# Mutating a nanobody against an S1 motif protein

The binder covered a surface of an S1 motif domain-containing protein from Spirosomataceae, where an aromatic patch on strands and loops lay beside a charged, partly helical edge. The binder was a nanobody, numbered here sequentially along its chain rather than by an antibody scheme.

Target sequence: MTWQEAKKEYVIGQKIEGKVIYKAPFGDFIDLGVNQEFTVLIQIVDIFNMTEDNYKNKNYHPLGSIVSGIIIGFREHDKQIIFSQKT

Starting nanobody: QVQLQESGGGLVQAGGSLRLSCAASGTILSDYYVGWYRQAPGKQREWVAGIFSGGDTDYADFVKGRFTISRDNAKNTVFLQMNSLKPEDTAVYYCNRFRPLPPRELGPWGKGTQVTVSS

Here is the predicted structure of the unmutated complex.
Amino acid sequence: MTWQEAKKEYVIGQKIEGKVIYKAPFGDFIDLGVNQEFTVLIQIVDIFNMTEDNYKNKNYHPLGSIVSGIIIGFREHDKQIIFSQKT
Amino acid sequence: QVQLQESGGGLVQAGGSLRLSCAASGTILSDYYVGWYRQAPGKQREWVAGIFSGGDTDYADFVKGRFTISRDNAKNTVFLQMNSLKPEDTAVYYCNRFRPLPPRELGPWGKGTQVTVSS
């Protein structure tokens, strides 16, 4: 799925679900299982029930786990869908 | 080939301000996510702030409202303005670029710049 196709397929407010494929210090990258040529990111500030201890110990969203949330935006320059667990 | 140079650290009294610089060669920082990170002795390196290629910014809760990340594309430089500094901000500060598309990875870490905040 290309970035142009993704912008037609997905909308703000839509629930998405996928697998954690990379854990960055600022958030987790998600695979939607659509052979994506774009990124899907949940930033640390958008993770439900994040505590300082959970963050420091990386005790959240293990690599390979399934996570879900609501699309909150699209970053054109980054070809990136952003989503949140905070409604 | 790609080099990031941190500068602008130093000794400052609590409540003071510093401006850190991350100057790059061999890469165009405006094409990447650029983050600031810090490491105090005996602690893990922690994320402080970041700026996305489109200019959106994000901050760790412990610096929100005190620190501001910015970018000067003409100078190929990212800045961290640190205000209202506290002794707990004492650390070596690093910048790093991040490539979000495969292969996803941070670049190699530089030497960093020491920030010391006295009480």

The target's patch comprised Y22, P25, F26 and F29, and its charged edge included R75, H77 and D78. The nanobody met the patch with CDR1, CDR3 and framework residues, and the edge with CDR2.

All structures and outcomes here were computed, not measured in an assay. Each candidate was made from the running best, initially the starting nanobody, and compared with it. Mutations always refer to the binder.

## F52I

This candidate was expected to be a much weaker binder. In CDR2, F52 had rested against the target's L41, Q43, R75 and D78. Branched isoleucine probably could not cover the same area as a flat ring, though no reliable complex emerged to show this.

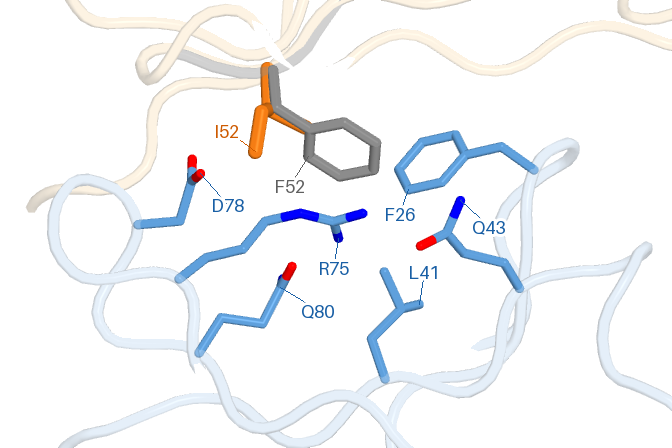
F52I overlaid on the earlier pose near target L41, Q43, R75 and D78, with the old side chain gray, the new one orange and target residues blue. Dashes in these pictures mark polar contacts in a single prediction; the text follows the consensus of the predictions, so the two can differ.

## D56F

A large predicted loss followed. CDR2's D56 had formed a salt bridge with target R75, which uncharged phenylalanine cannot make. The variant could not be placed with confidence.

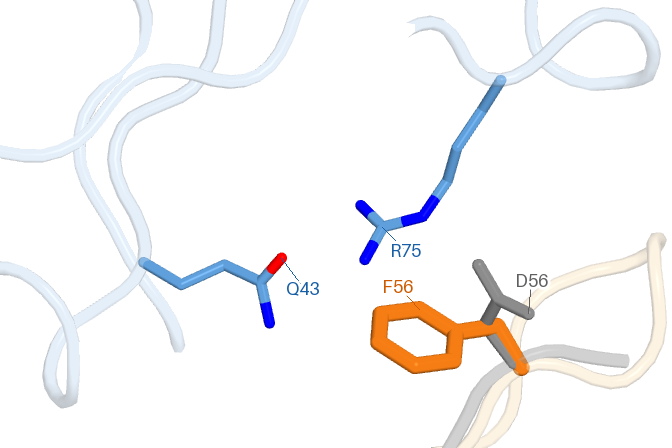
D56F overlaid on the earlier pose near target Q43 and R75.

## F98A

F98A was predicted to diminish binding sharply, and left the pose uncertain. This CDR3 ring had nestled among the target's Y22, F26 and F29, where a methyl group would presumably leave a gap.

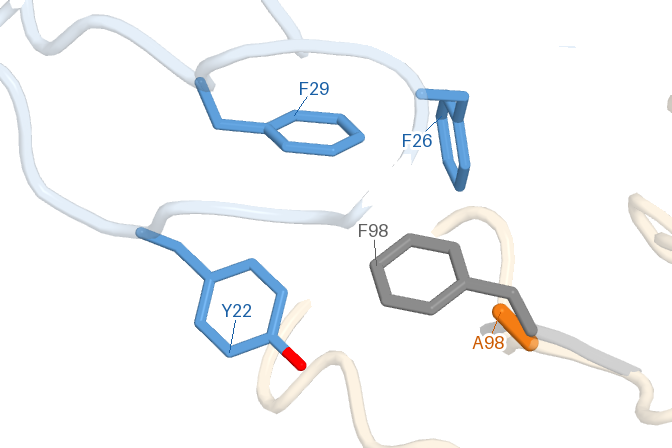
F98A overlaid on the earlier pose near target Y22, F26 and F29.

## G54N/F98R

The pair was computed to be highly unfavorable and gave no dependable pose. Binder G54 had grazed target H77 and D78, while arginine at 98 brought a charge to a site suited to a nonpolar ring. Either mutation could have been responsible.

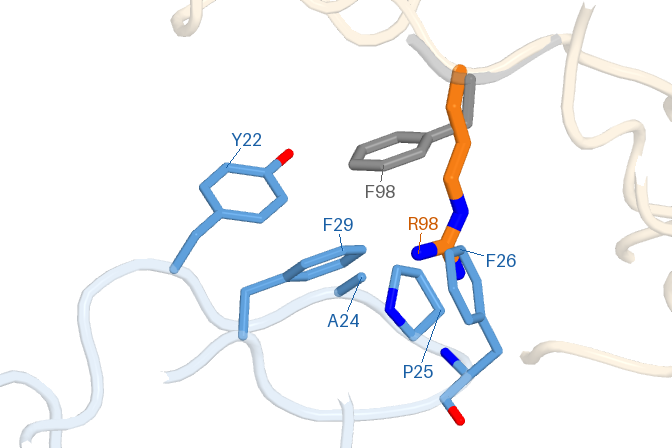
F98R overlaid on the earlier pose near target Y22, F26 and F29.

## D56E

This candidate was expected to be a far weaker binder, and its placement was unresolved. Glutamate kept the charge but added a methylene, suggesting that the bridge to target R75 also depended on reach.

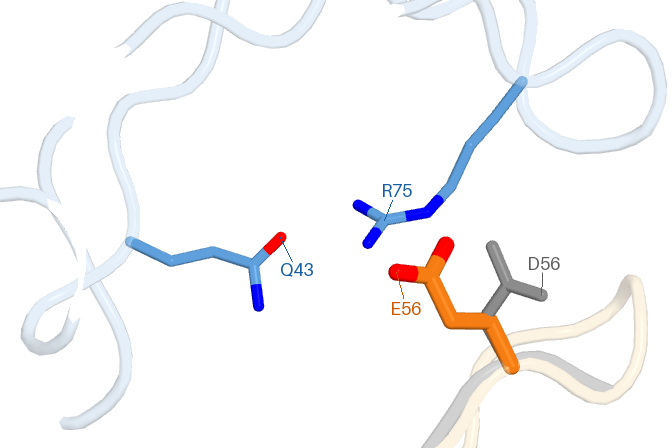
D56E overlaid on the earlier pose near target Q43 and R75.

## S53G/D58T

Together these CDR2 mutations were predicted to boost binding, and the candidate became the running best. S53 had hydrogen-bonded to target D78, and glycine did so through its backbone. T58 gave up aspartate's hydrogen bond to target Q43 and packing on V45, only brushing F26 and Q43. Glycine may have eased the turn against the target, but the contacts did not explain the gain, and neither mutation was tested alone.

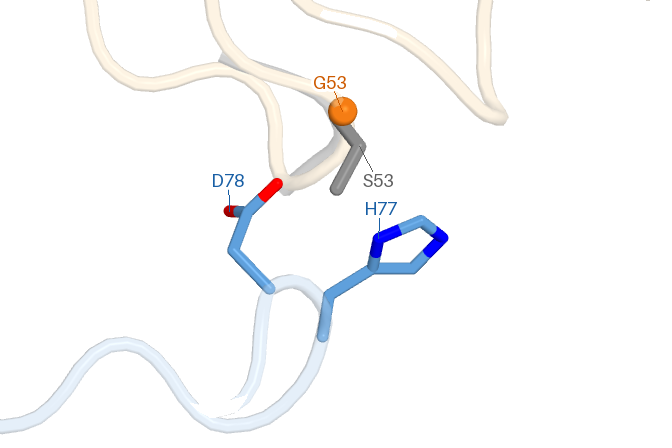
S53G beside target H77 and D78.

## Y33H

Y33H brought a large predicted loss, with no trustworthy pose. In CDR1, Y33 had leaned on target F26, and histidine's smaller, more polar ring was probably a poorer partner.

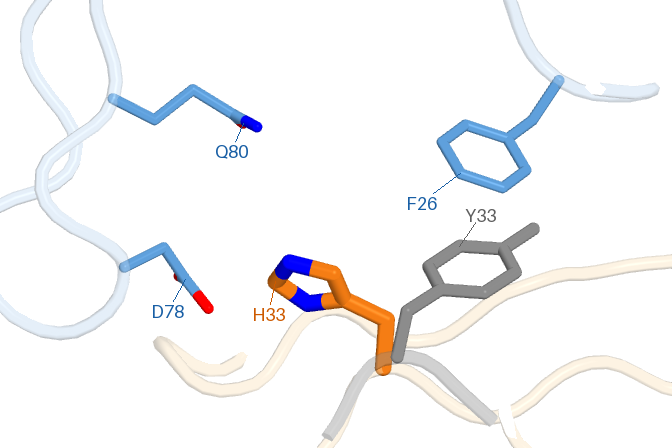
Y33H overlaid on the earlier pose near target F26, D78 and Q80.

## P100L

This CDR3 mutation was computed to be favorable and was carried forward. Proline had touched only target F29, whereas leucine reached F26, F29 and D78. Binder F98 also gained target A24, and binder R104 gained F29. Fuller nonpolar packing plausibly outweighed a lost backbone hydrogen bond from binder G54 to target D78.

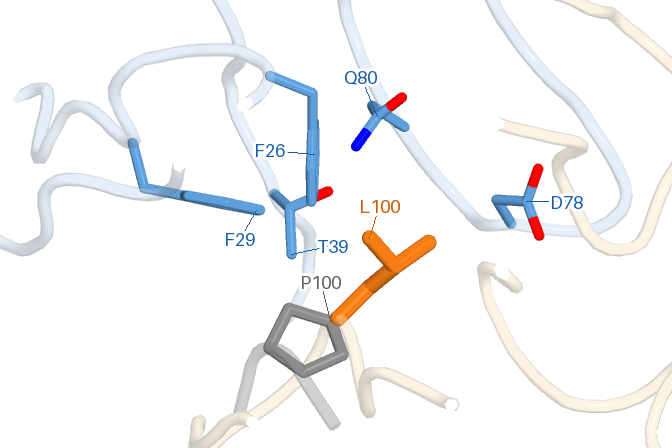
P100L among target F26, F29 and D78.

## T58F

T58F was predicted to be very harmful. Threonine had only skimmed target Q43 and V45. Phenylalanine packed against Q43, but binder L100 lost target F26. The bulky ring may have shifted the binder, although the contacts hardly accounted for so large an effect.

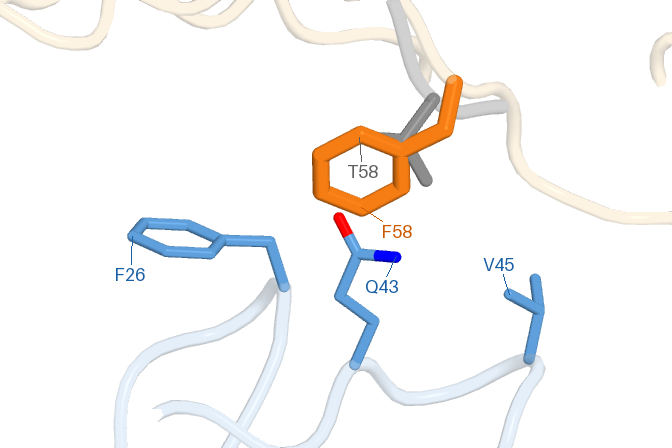
T58F near target F26, Q43 and V45.

## D56S

This candidate was expected to be a weaker binder. Serine still touched target R75 and added hydrogen bonds to D78, but the salt bridge disappeared. Binder Y37, L100 and R104 also each lost a contact with the patch. Neutral hydrogen bonds apparently did not replace a well-placed charge.

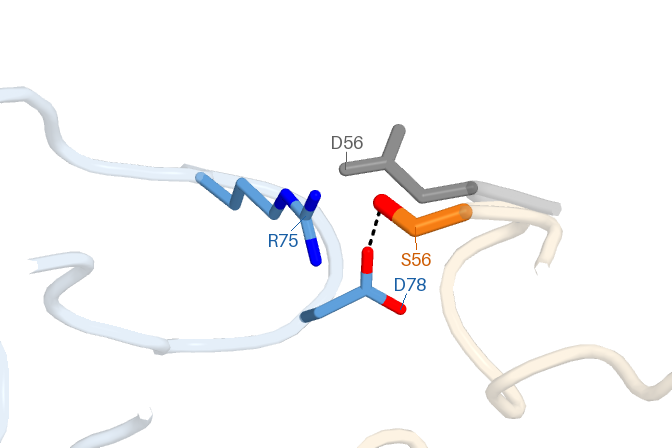
D56S near target R75 and D78, with the old binder overlaid on the new pose.

## G53D/F98L

A steep predicted loss accompanied this pair, and no convincing complex formed. Aspartate at 53 risked repelling target D78, to which glycine had bonded. Leucine removed the ring that had contacted target Y22, A24, F26 and F29. The two effects could not be separated.

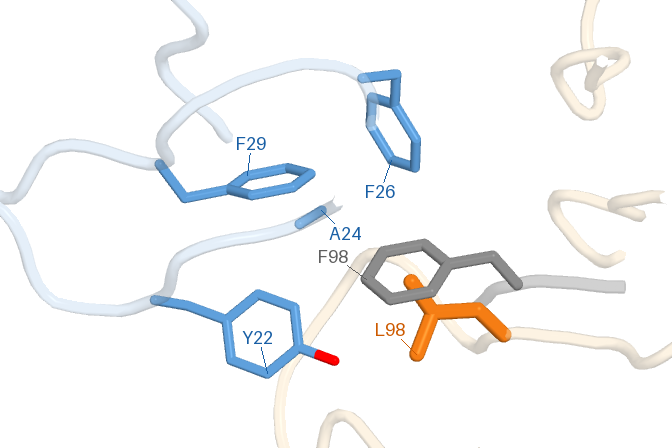
F98L near target Y22, A24, F26 and F29.

## G53Y/G54L

These mutations were computed to be strongly unfavorable, leaving the pose in doubt. Binder G53 had bonded to target D78, with G54 lightly touching H77 and D78. Two large side chains may have crowded this close approach.

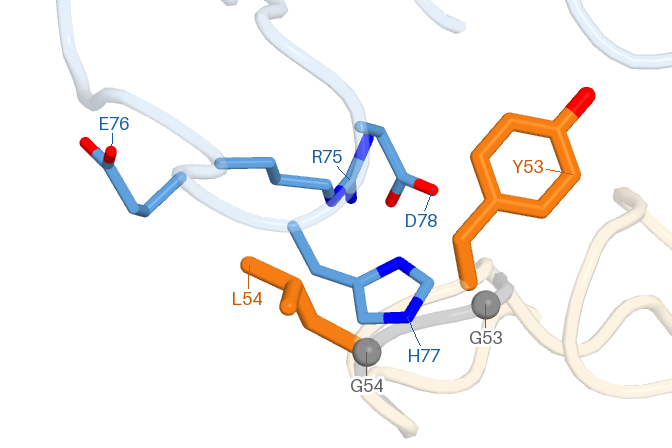
G53Y/G54L overlaid on the earlier pose near target R75, H77 and D78.

## E105F

E105F gave a predicted gain and joined the running best. This CDR3 glutamate had scarcely reached target Y22, while phenylalanine settled against P25, a suitable nonpolar partner. Binder F52, G54 and L101 gained contacts, and Y37, L100 and R104 each lost one, so a wider adjustment may have contributed.

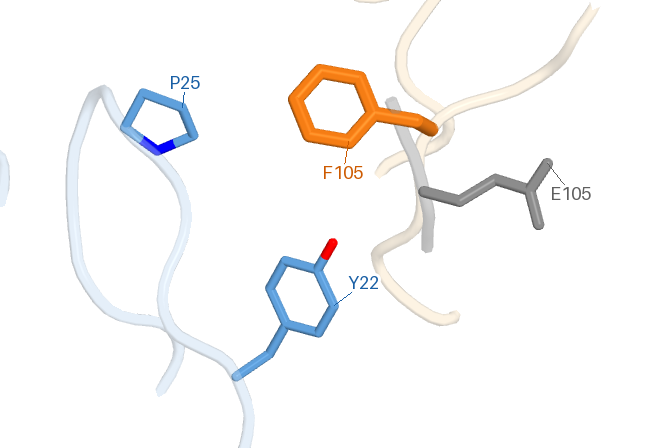
E105F beside target Y22 and P25.

## Y33F

Y33F was predicted to be harmless but offered no gain, so tyrosine stayed. Both rings packed against target F26. Given the histidine result, the six-membered ring seemed to matter more than the hydroxyl.

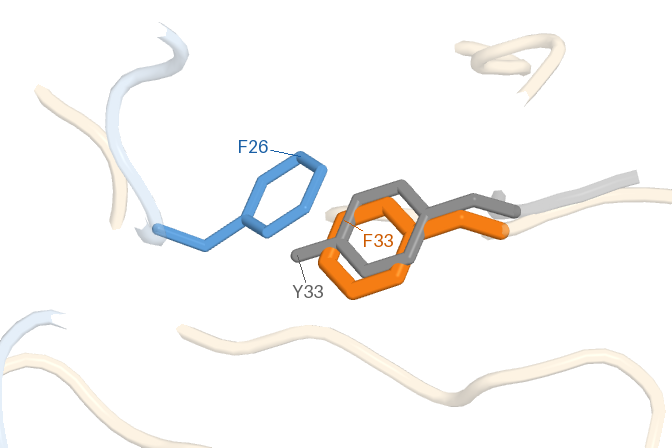
Y33F beside target F26.

## F52K

Lysine here was predicted to diminish binding greatly, with no credible pose. Binder F52 had contacted target F26, L41, R75 and D78. Like isoleucine, lysine lacked a broad ring, and its charge may also have opposed R75.

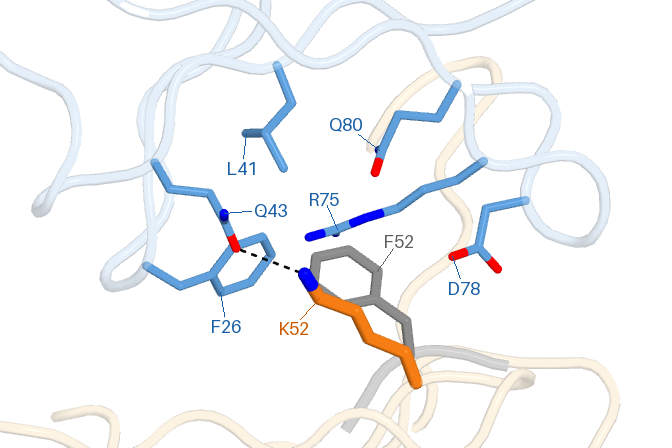
F52K overlaid on the earlier pose near target F26, L41, R75 and D78.

## F52Y

This mutation was computed to be neutral and was not kept. Tyrosine retained packing on target R75 and D78 and hydrogen-bonded to R75 and Q80, but lost F26 and L41. Polar gains seemed to balance nonpolar losses.

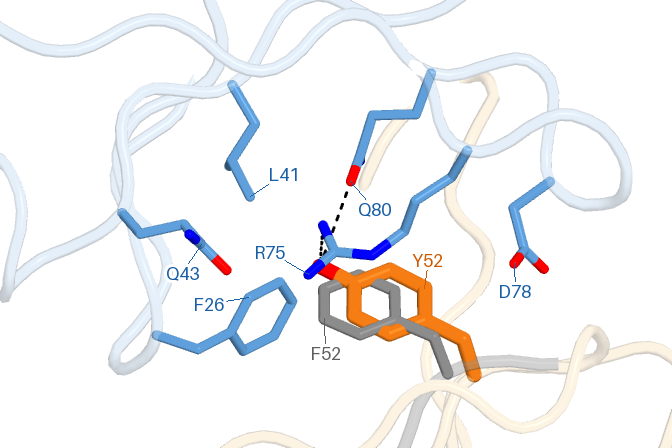
F52Y among target F26, L41, R75, D78 and Q80.

## G53T/G54Y

The candidate was expected to be a considerably weaker binder. T53 still hydrogen-bonded to target D78, but Y54 exchanged glycine's backbone bonds to H77 and D78 for packing on H77. Binder D56 also lost its packing on target R75. Added bulk probably disturbed the turn, though neither mutation could be singled out.

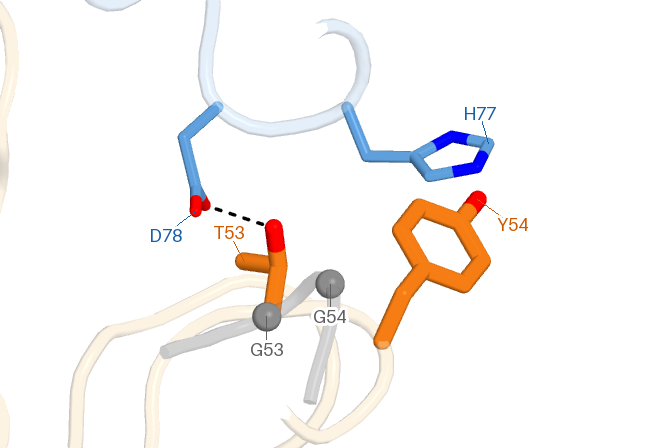
G53T/G54Y beside target H77 and D78.

## P103W

P103W was predicted to be harmful. This CDR3 proline had fitted against target Y22 and F29. Tryptophan touched I21 and Y22 instead, and binder G54 lost its bond to target H77. The larger ring apparently fitted the patch less well.

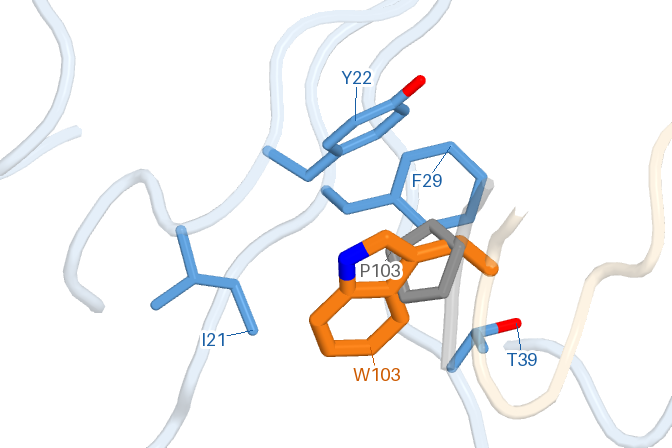
P103W near target I21, Y22 and F29.

## L101I/F105M

This CDR3 pair left predicted binding about the same and was not adopted. I101 traded leucine's contacts with target E37, F38 and T39 for K79. M105 kept phenylalanine's packing on target P25 and added a backbone hydrogen bond to Y22. Both mutations may have been tolerated, or their effects may have cancelled.

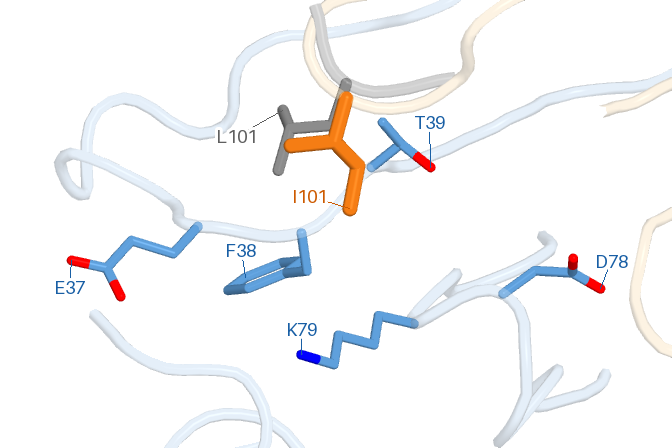
L101I near target E37, F38, T39 and K79.

## The resulting design

The overall best carried S53G/D58T/P100L/E105F. It was expected to be a much stronger binder than the starting nanobody, and its interface was modelled with confidence.

Final sequence: QVQLQESGGGLVQAGGSLRLSCAASGTILSDYYVGWYRQAPGKQREWVAGIFGGGDTTYADFVKGRFTISRDNAKNTVFLQMNSLKPEDTAVYYCNRFRLLPPRFLGPWGKGTQVTVSS

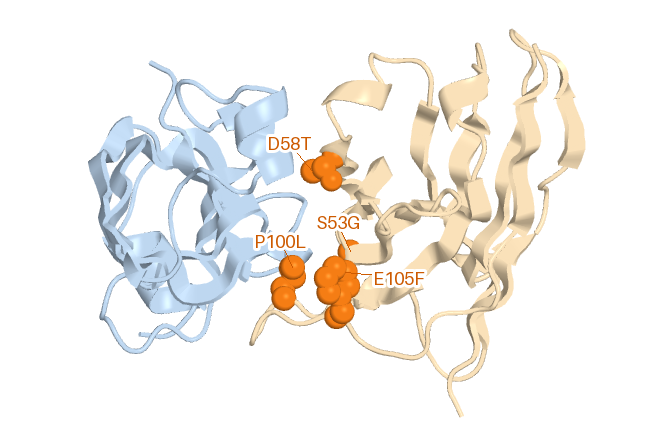
The final complex, with the target pale blue, the binder pale orange and side chains that differ from the start as orange spheres.

## What this target wanted from a binder

On the target's aromatic patch, the predictions favored well-fitted nonpolar side chains: phenylalanine at binder 98 among Y22, F26 and F29, tyrosine or phenylalanine at 33 against F26, leucine at 100 and proline at 103 against F29, and phenylalanine or perhaps methionine at 105 against P25. Binder W47, never varied, also covered target P25 and F26.

At the charged edge, they favored phenylalanine or tyrosine at binder 52, aspartate at 56 to pair with target R75, and glycines at 53 and 54, whose backbones bonded to the target's H77 and D78. That last preference rested only on paired mutations.

The predictions argued against removing the rings at binder 52 or 98, using histidine at 33, lengthening or neutralizing D56, crowding the glycine turn, and placing bulky aromatics at 58 or 103.